A tryptophan on a strand of the target, a HEAT repeat domain-containing protein from Pseudomonadota, marks the site for this 88-residue helical minibinder. Around it lie a tyrosine, a loop rich in glycine and glutamate, and a surface built from helices. All structures and outcomes here are computed, so they describe binding as a model predicts it, with nothing measured.

Target sequence: MLLASCAGGPPSAEPPAATGAAPQEQPAAAADGTAEGFASLRDEIHYYLERLSDRAFTETYGGEEHPRTWYTAAEALGRIGAPAVPHLVPYLDSDDPWELKLALYALMLASQDPTVTSQTGGEYIRLGTVLDERENAGNRAIARDWWKRWGHLWD

Starting binder: NERRREKKKLIKFLAQLLLLNRKAAAAAEALAAELEAKAEAGDYDIEYIKEKTEEYLEKHGSQIAEVILEHIYDILEDLQELAEEEAQ

Here is the predicted structure of the unmutated complex.
Amino acid sequence: MLLASCAGGPPSAEPPAATGAAPQEQPAAAADGTAEGFASLRDEIHYYLERLSDRAFTETYGGEEHPRTWYTAAEALGRIGAPAVPHLVPYLDSDDPWELKLALYALMLASQDPTVTSQTGGEYIRLGTVLDERENAGNRAIARDWWKRWGHLWD
Amino acid sequence: NERRREKKKLIKFLAQLLLLNRKAAAAAEALAAELEAKAEAGDYDIEYIKEKTEEYLEKHGSQIAEVILEHIYDILEDLQELAEEEAQ
Repeated sequence: MLLASCAGGPPSAEPPAATGAAPQEQPAAAADGTAEGFASLRDEIHYYLERLSDRAFTETYGGEEHPRTWYTAAEALGRIGAPAVPHLVPYLDSDDPWELKLALYALMLASQDPTVTSQTGGEYIRLGTVLDERENAGNRAIARDWWKRWGHLWD
Repeated sequence: NERRREKKKLIKFLAQLLLLNRKAAAAAEALAAELEAKAEAGDYDIEYIKEKTEEYLEKHGSQIAEVILEHIYDILEDLQELAEEEAQ
């Protein structure tokens, strides 16, 4: 399941309606692309990367008593796996703590792809506490160390 | 209604989380596809869904990252709560 590149500009651009984020839907493009309806895997990765910093690109579940957040872009990049990894690594330099925590979460998930772990002897980006911006610095160091050791797999 | 939409959303999230465990890819793909089909058909036997998910985790869960397991159990708990509300 789970659009055009003419989305609204920076936070000061008002005509793209940042208010009232629509329910998250992946493009319903023709089935001859990815299973999610994108024309290519590269387009799908780009789409979700652009949305890592979008605080409204989430789903809430668990109701009022146990509210939880589904981080749609990070989950999708994690599902994509090994192809997403090199595209996520530059996001470790993000100055936006929200974007950084989601890039870290996506990297932890994507590095568990068997096409990666079969070549690393089972090593993936094993973060400490995830989805906590206060842990970003420690988690970033873990991710950078892993990429230093294993980034050559994408050469 | 709202409860039906919530069940559909939760079942679809569960299916996506199962696909993240690629070491048991055939089993994960089969269960995820079944859950997606049930979500689209509105066929929500929550006890069945819990049983199949727990069976999968018993066989394959040792290779799933802790945060993903927590998400899976959170979703199963939410589904159980919705099922209990329907039984009233």

At the outset, the binder's first helix lies across that tryptophan, Trp70, and the target's Tyr61. Its fourth helix brings nonpolar side chains to target Met108 and Leu109, and acidic ones to target Arg68. Each mutant is made from the template, meaning the best design so far, and compared with it.

## E81D

Binder Glu81, in the fourth helix, only grazes target His66. Shortening it to aspartate leaves predicted binding unchanged, and the template stays. Asp81 finds no lasting partner, which suggests that the original contact contributes little.

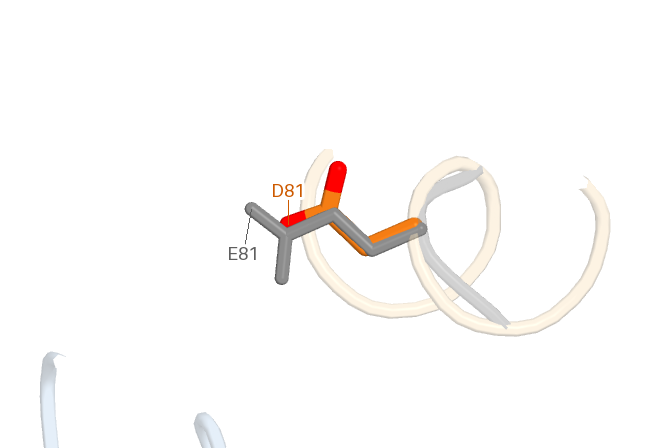
E81D, with the old binder laid onto the new pose, shows the old side chain in gray and the new in orange; target residues, blue elsewhere, are too distant to draw. These views use one predicted model apiece and draw its polar contacts as dashes; the text counts only contacts that most of the models share.

## Q16R

In the first helix, binder Gln16 rests on target Trp70 and hydrogen-bonds to target Arg79. With arginine here, predicted binding is improved, and the mutant becomes the template.

Arg16 keeps the tryptophan contact and adds a salt bridge to target Glu59. Arginine probably suits this spot because its long stem can lie against a ring while its charged tip reaches an acid. The pose also shifts, bringing binder Ile75 onto target Tyr61 and breaking the hydrogen bond from binder His71 to target Tyr105.

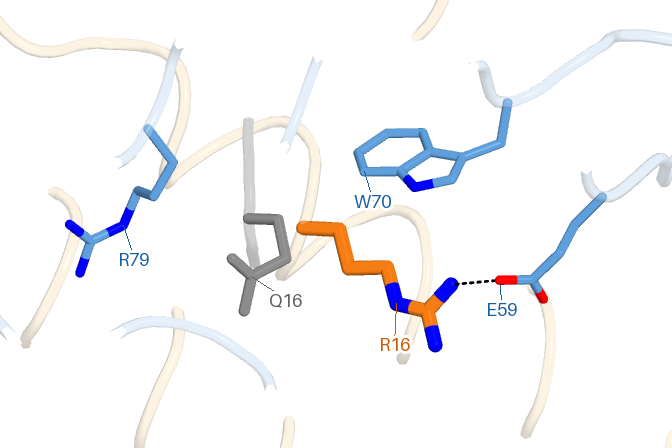
Q16R is shown with target Glu59, Trp70 and Arg79.

## F13D+H71M

Binder Phe13, in the first helix, sits against target Glu59, Tyr61 and Trp70, while His71 in the fourth now lacks a steady partner. The double mutant scores above the template, and both replacements are kept.

Asp13 and Met71 each touch target Tyr61, and Asp13 hydrogen-bonds to the backbone of target Gly62. Binder Glu6 and Lys9 also form new bonds to that loop's backbone. Either polar anchoring or methionine's nonpolar packing could explain the gain, since neither replacement is tested alone.

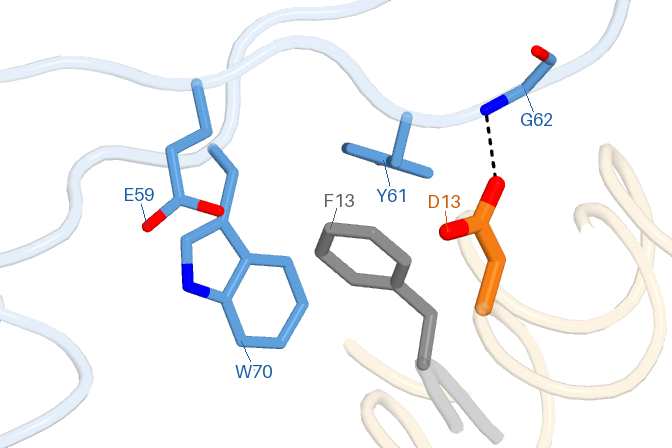
F13D is shown with target Glu59, Tyr61, Gly62 and Trp70.

## A65P

Binder Ala65, in the loop before the fourth helix, brushes target Gln112. Proline makes no appreciable difference to computed binding and is not adopted. Its ring meets target Met108, Gln112 and Tyr124, so touching more of the target does not by itself improve a design.

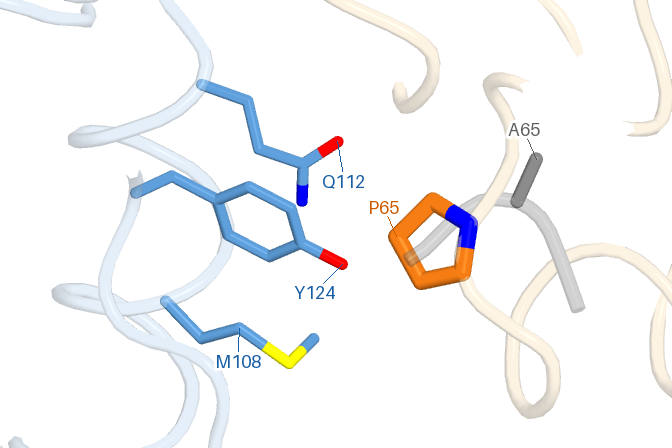
A65P is shown with target Met108, Gln112 and Tyr124.

## K23I

In the loop after the first helix, binder Lys23 makes only glancing contact with target Gln112 and Pro114. Predicted affinity is higher with isoleucine, which joins the template.

Ile23 settles against target Gln112 and Tyr124, where a compact nonpolar side chain plausibly fits better than a flexible charged one. Binder Arg16 also gains a salt bridge to target Glu75, which may contribute.

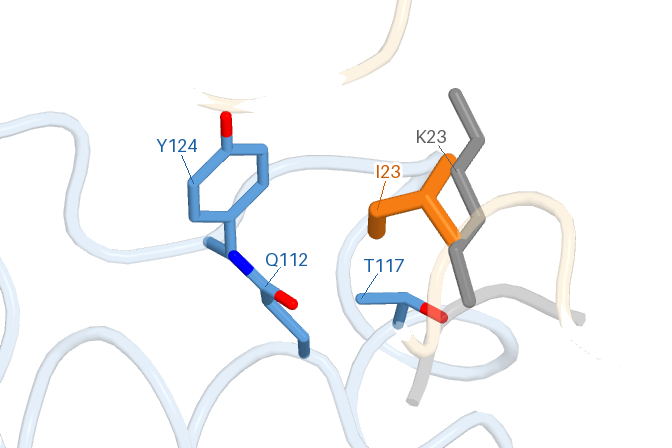
K23I is shown with target Gln112, Thr117 and Tyr124.

## A65P with Ile23 present

Binder Ala65 now leans on target Met108. The proline mutant scores level with the template, so alanine stays. Pro65 again reaches target Met108, Gln112 and Tyr124, but binder Ile23 loses that tyrosine and binder Arg16 loses its bridge to target Glu75. The gains and losses may cancel.

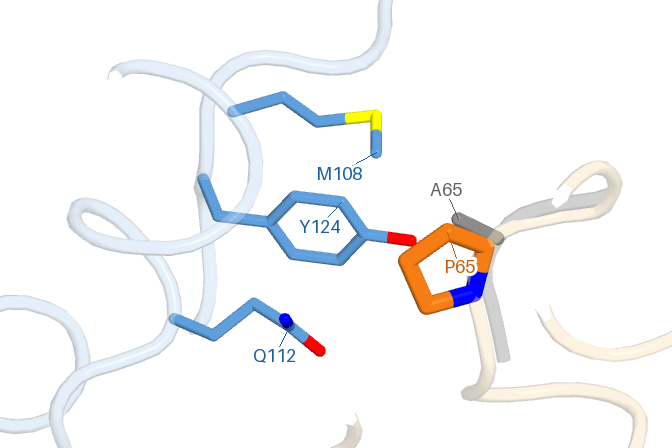
A65P appears beside target Met108, Gln112 and Tyr124.

## K9M+L20Y

Both positions lie in the binder's first helix: Lys9 hydrogen-bonds to the backbone of target Gly62, and Leu20 contacts target Glu75 and Leu109. Computed binding goes down sharply, and the pair is discarded.

In a shifted pose, Met9 lies against target Gly63 and Glu64, and Tyr20 against target Trp70, Glu75 and Arg79. Binder Arg16 loses its bridge to Glu75. Methionine cannot supply lysine's hydrogen bond, and tyrosine may be too bulky for leucine's place, but their effects cannot be separated.

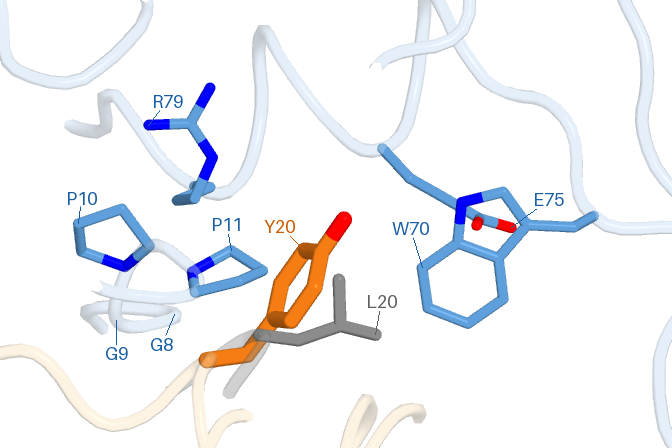
L20Y, with the old binder laid onto the new pose, is shown with target Trp70, Glu75, Arg79 and the stretch from Gly8 to Pro11.

## R22P

Binder Arg22, in the loop after the first helix, hydrogen-bonds to the backbone of target Gly78 and Arg79. It also lies along target Gln112, Asp113 and Pro114, forming a salt bridge with Asp113 and bonding to Gln112 through its own backbone. The proline mutant is expected to be a weaker binder and is set aside.

Pro22 preserves the packing but none of those polar bonds. That is the likely cost, as proline has neither a charge nor a backbone amide hydrogen.

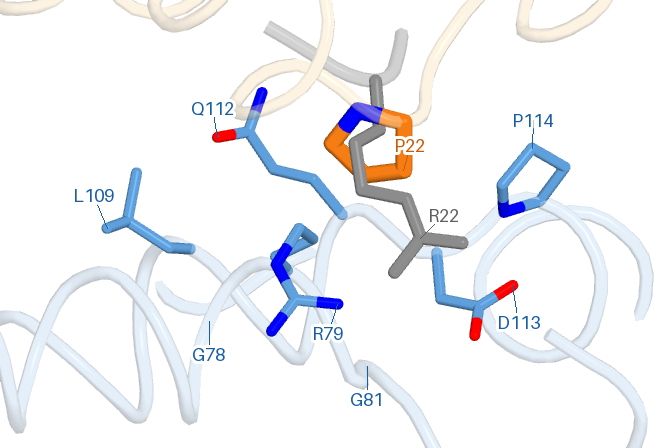
R22P is shown with target residues including Gly78, Arg79, Gln112, Asp113 and Pro114.

## E2K+K7M+A25E

Binder Glu2, early in the first helix, sits near the like charge of target Glu64. Lys7 in the same helix and Ala25 in the second have no stable target contacts. Computed binding goes up, and all three replacements enter the template.

Lys2 forms a salt bridge with Glu64, whereas Met7 has no steady partner and Glu25 only skims target Pro114. Turning repulsion into attraction is a plausible explanation, although no mutant isolates it. The backbone of binder Gln63 also gains a hydrogen bond to target Tyr124.

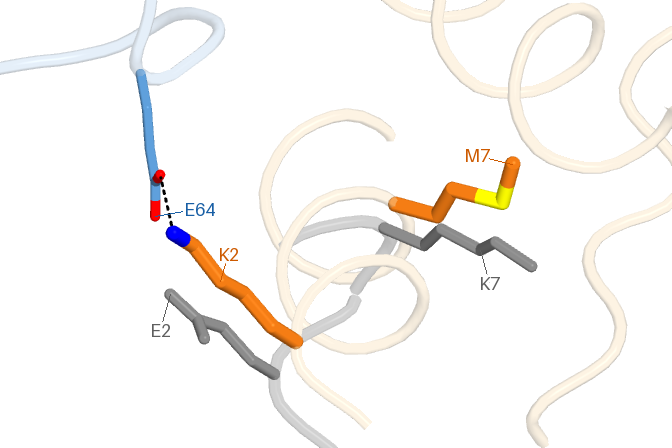
E2K and K7M are shown with target Glu64.

## E29K

Binder Glu29, in the second helix, has no regular contact with the target. Reversing its charge leaves predicted affinity about the same, and glutamate is retained. Lys29 is equally unengaged, so charge probably matters little here.

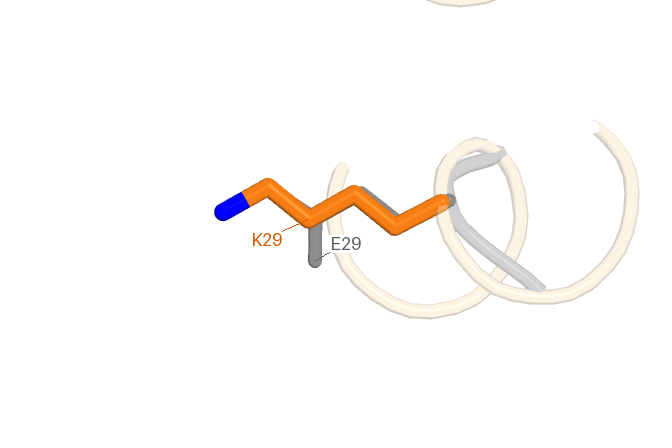
E29K is shown with no target residue near enough to draw.

## L17I

From the first helix, binder Leu17 presses on target Tyr61 and Trp70. Predicted binding is unchanged with isoleucine, and the template keeps leucine. Ile17 touches both rings, while contacts elsewhere are traded. The aromatic pair seems to accept either shape of nonpolar side chain.

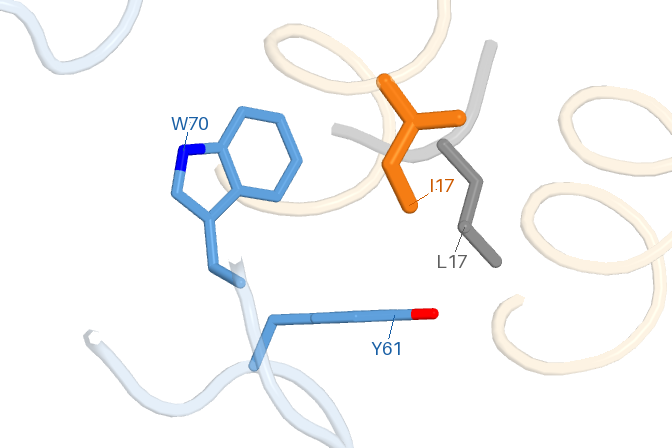
L17I is shown with target Tyr61 and Trp70.

## L17N

The same binder leucine, lying on target Tyr61 and Trp70, now becomes asparagine. Predicted binding is greatly reduced, and the replacement is dropped.

The mutant has no reliable modelled pose, so its contacts cannot be read. Asparagine is near leucine in size but polar. Since isoleucine is tolerated, the likely requirement is a hydrophobic surface against the rings.

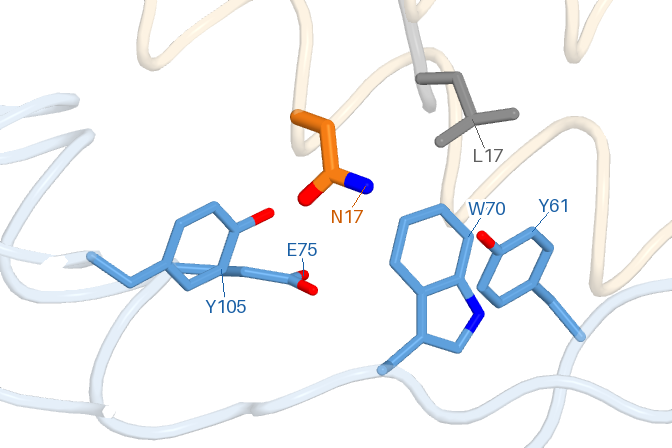
L17N, laid onto the template's pose, is shown with target Tyr61, Trp70, Glu75 and Tyr105.

## A65P with Lys2, Met7 and Glu25 present

In this template, binder Ala65 touches target Met108 and Tyr124, and its backbone hydrogen-bonds to the tyrosine. Computed binding holds steady with proline, which is not carried forward. Pro65 adds contact with target Gln112 but lacks that hydrogen bond, and binder Val67 leaves Met108, apparently an even exchange.

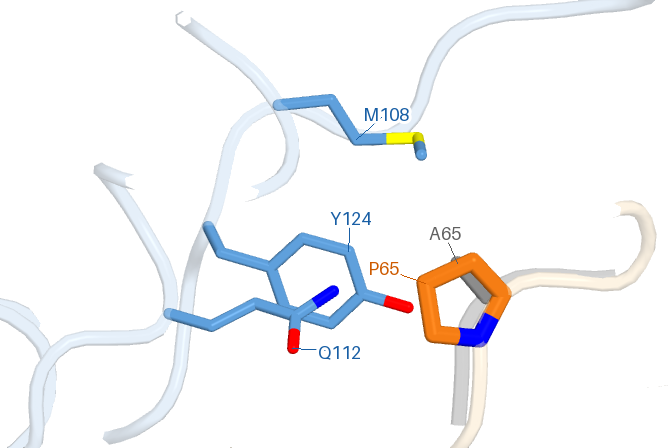
Target Met108, Gln112 and Tyr124 are drawn around A65P.

## N1S+L17I+A65P

Binder Asn1, at the chain's tip, has no steady partner. Leu17 rests on target Tyr61 and Trp70, and Ala65 on target Met108 and Tyr124. Together the replacements score about the same as the template, which stays in place.

Ser1 remains free, and Ile17 and Pro65 make the same contacts as they do separately. Combining these two neutral replacements reveals no hidden benefit.

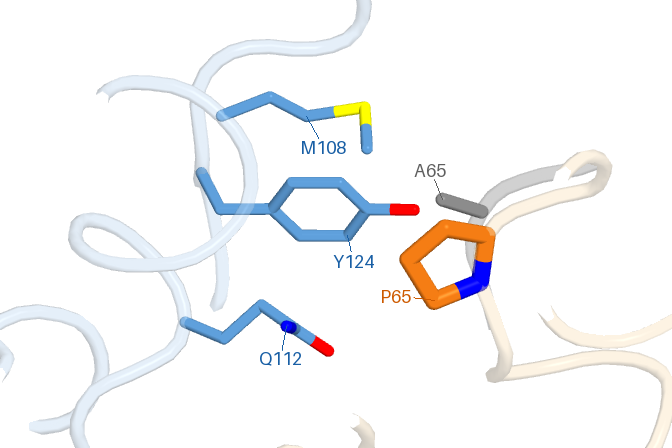
A65P in the triple mutant is shown with target Met108, Gln112 and Tyr124.

## K9G+N21D

Binder Lys9, in the first helix, hydrogen-bonds to the backbone of target Gly62, while binder Asn21, in the following loop, lightly touches target Gln112. Predicted affinity is much lower for the double mutant, and neither replacement is kept.

Gly9 and Asp21 find no lasting partners, and binder Asp78 loses its hydrogen bond to the backbone of target Gly63. Glycine removes lysine's hold on that loop and may also loosen the helix. Both mutants lacking Lys9 fare badly, which suggests that it matters, but each carries a second replacement that could be responsible.

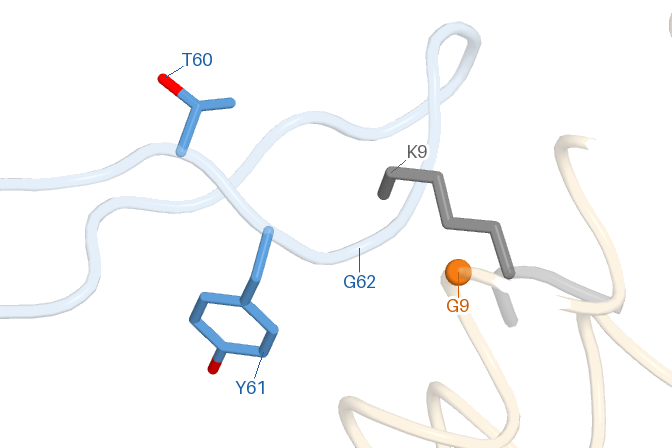
K9G is shown with target Thr60, Tyr61 and Gly62.

## The resulting design

The best design overall is the template established by E2K+K7M+A25E. It carries E2K+K7M+F13D+Q16R+K23I+A25E+H71M, its interface is modelled with confidence, and its predicted binding is far better than the starting binder's.

Final binder: NKRRREMKKLIKDLARLLLLNRIAEAAAEALAAELEAKAEAGDYDIEYIKEKTEEYLEKHGSQIAEVILEMIYDILEDLQELAEEEAQ

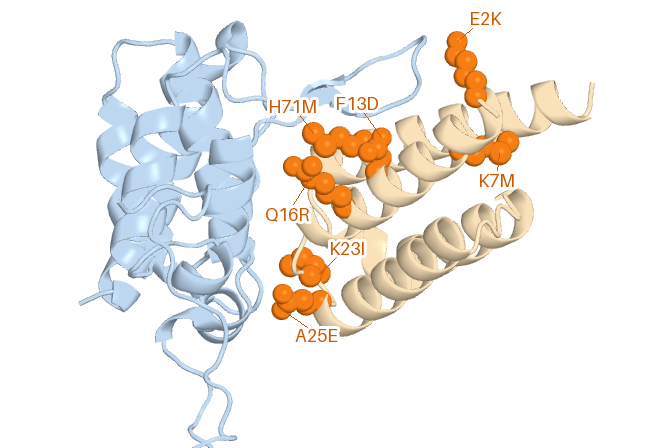
The whole complex shows the target in pale blue and the binder in pale orange, with side chains that differ from the start as orange spheres.

At the target's aromatic pair, Tyr61 and Trp70, the predictions favor leucine or isoleucine at binder position 17. Beside it they favor arginine at 16, which lies on Trp70 and bridges to target Glu59 and Glu75. Binder Asp13 and Met71 are supported as a pair. Along the target's acidic loop, the favored design places Lys9 at the Gly62 backbone and Lys2 at Glu64, though both positions are only ever changed alongside others.

On the target's helical side, the predictions favor binder Arg22 for its hydrogen bonding and its bridge to target Asp113, and a nonpolar Ile23 against target Tyr124. The binder's fourth helix completes the modelled interface with residues never varied here: Val67, Ile68 and Ile75 provide hydrophobic packing, while Asp74 and Asp78 pair with target Arg68.

The predictions argue against a polar asparagine at binder position 17, proline at 22, and the pairs that remove Lys9.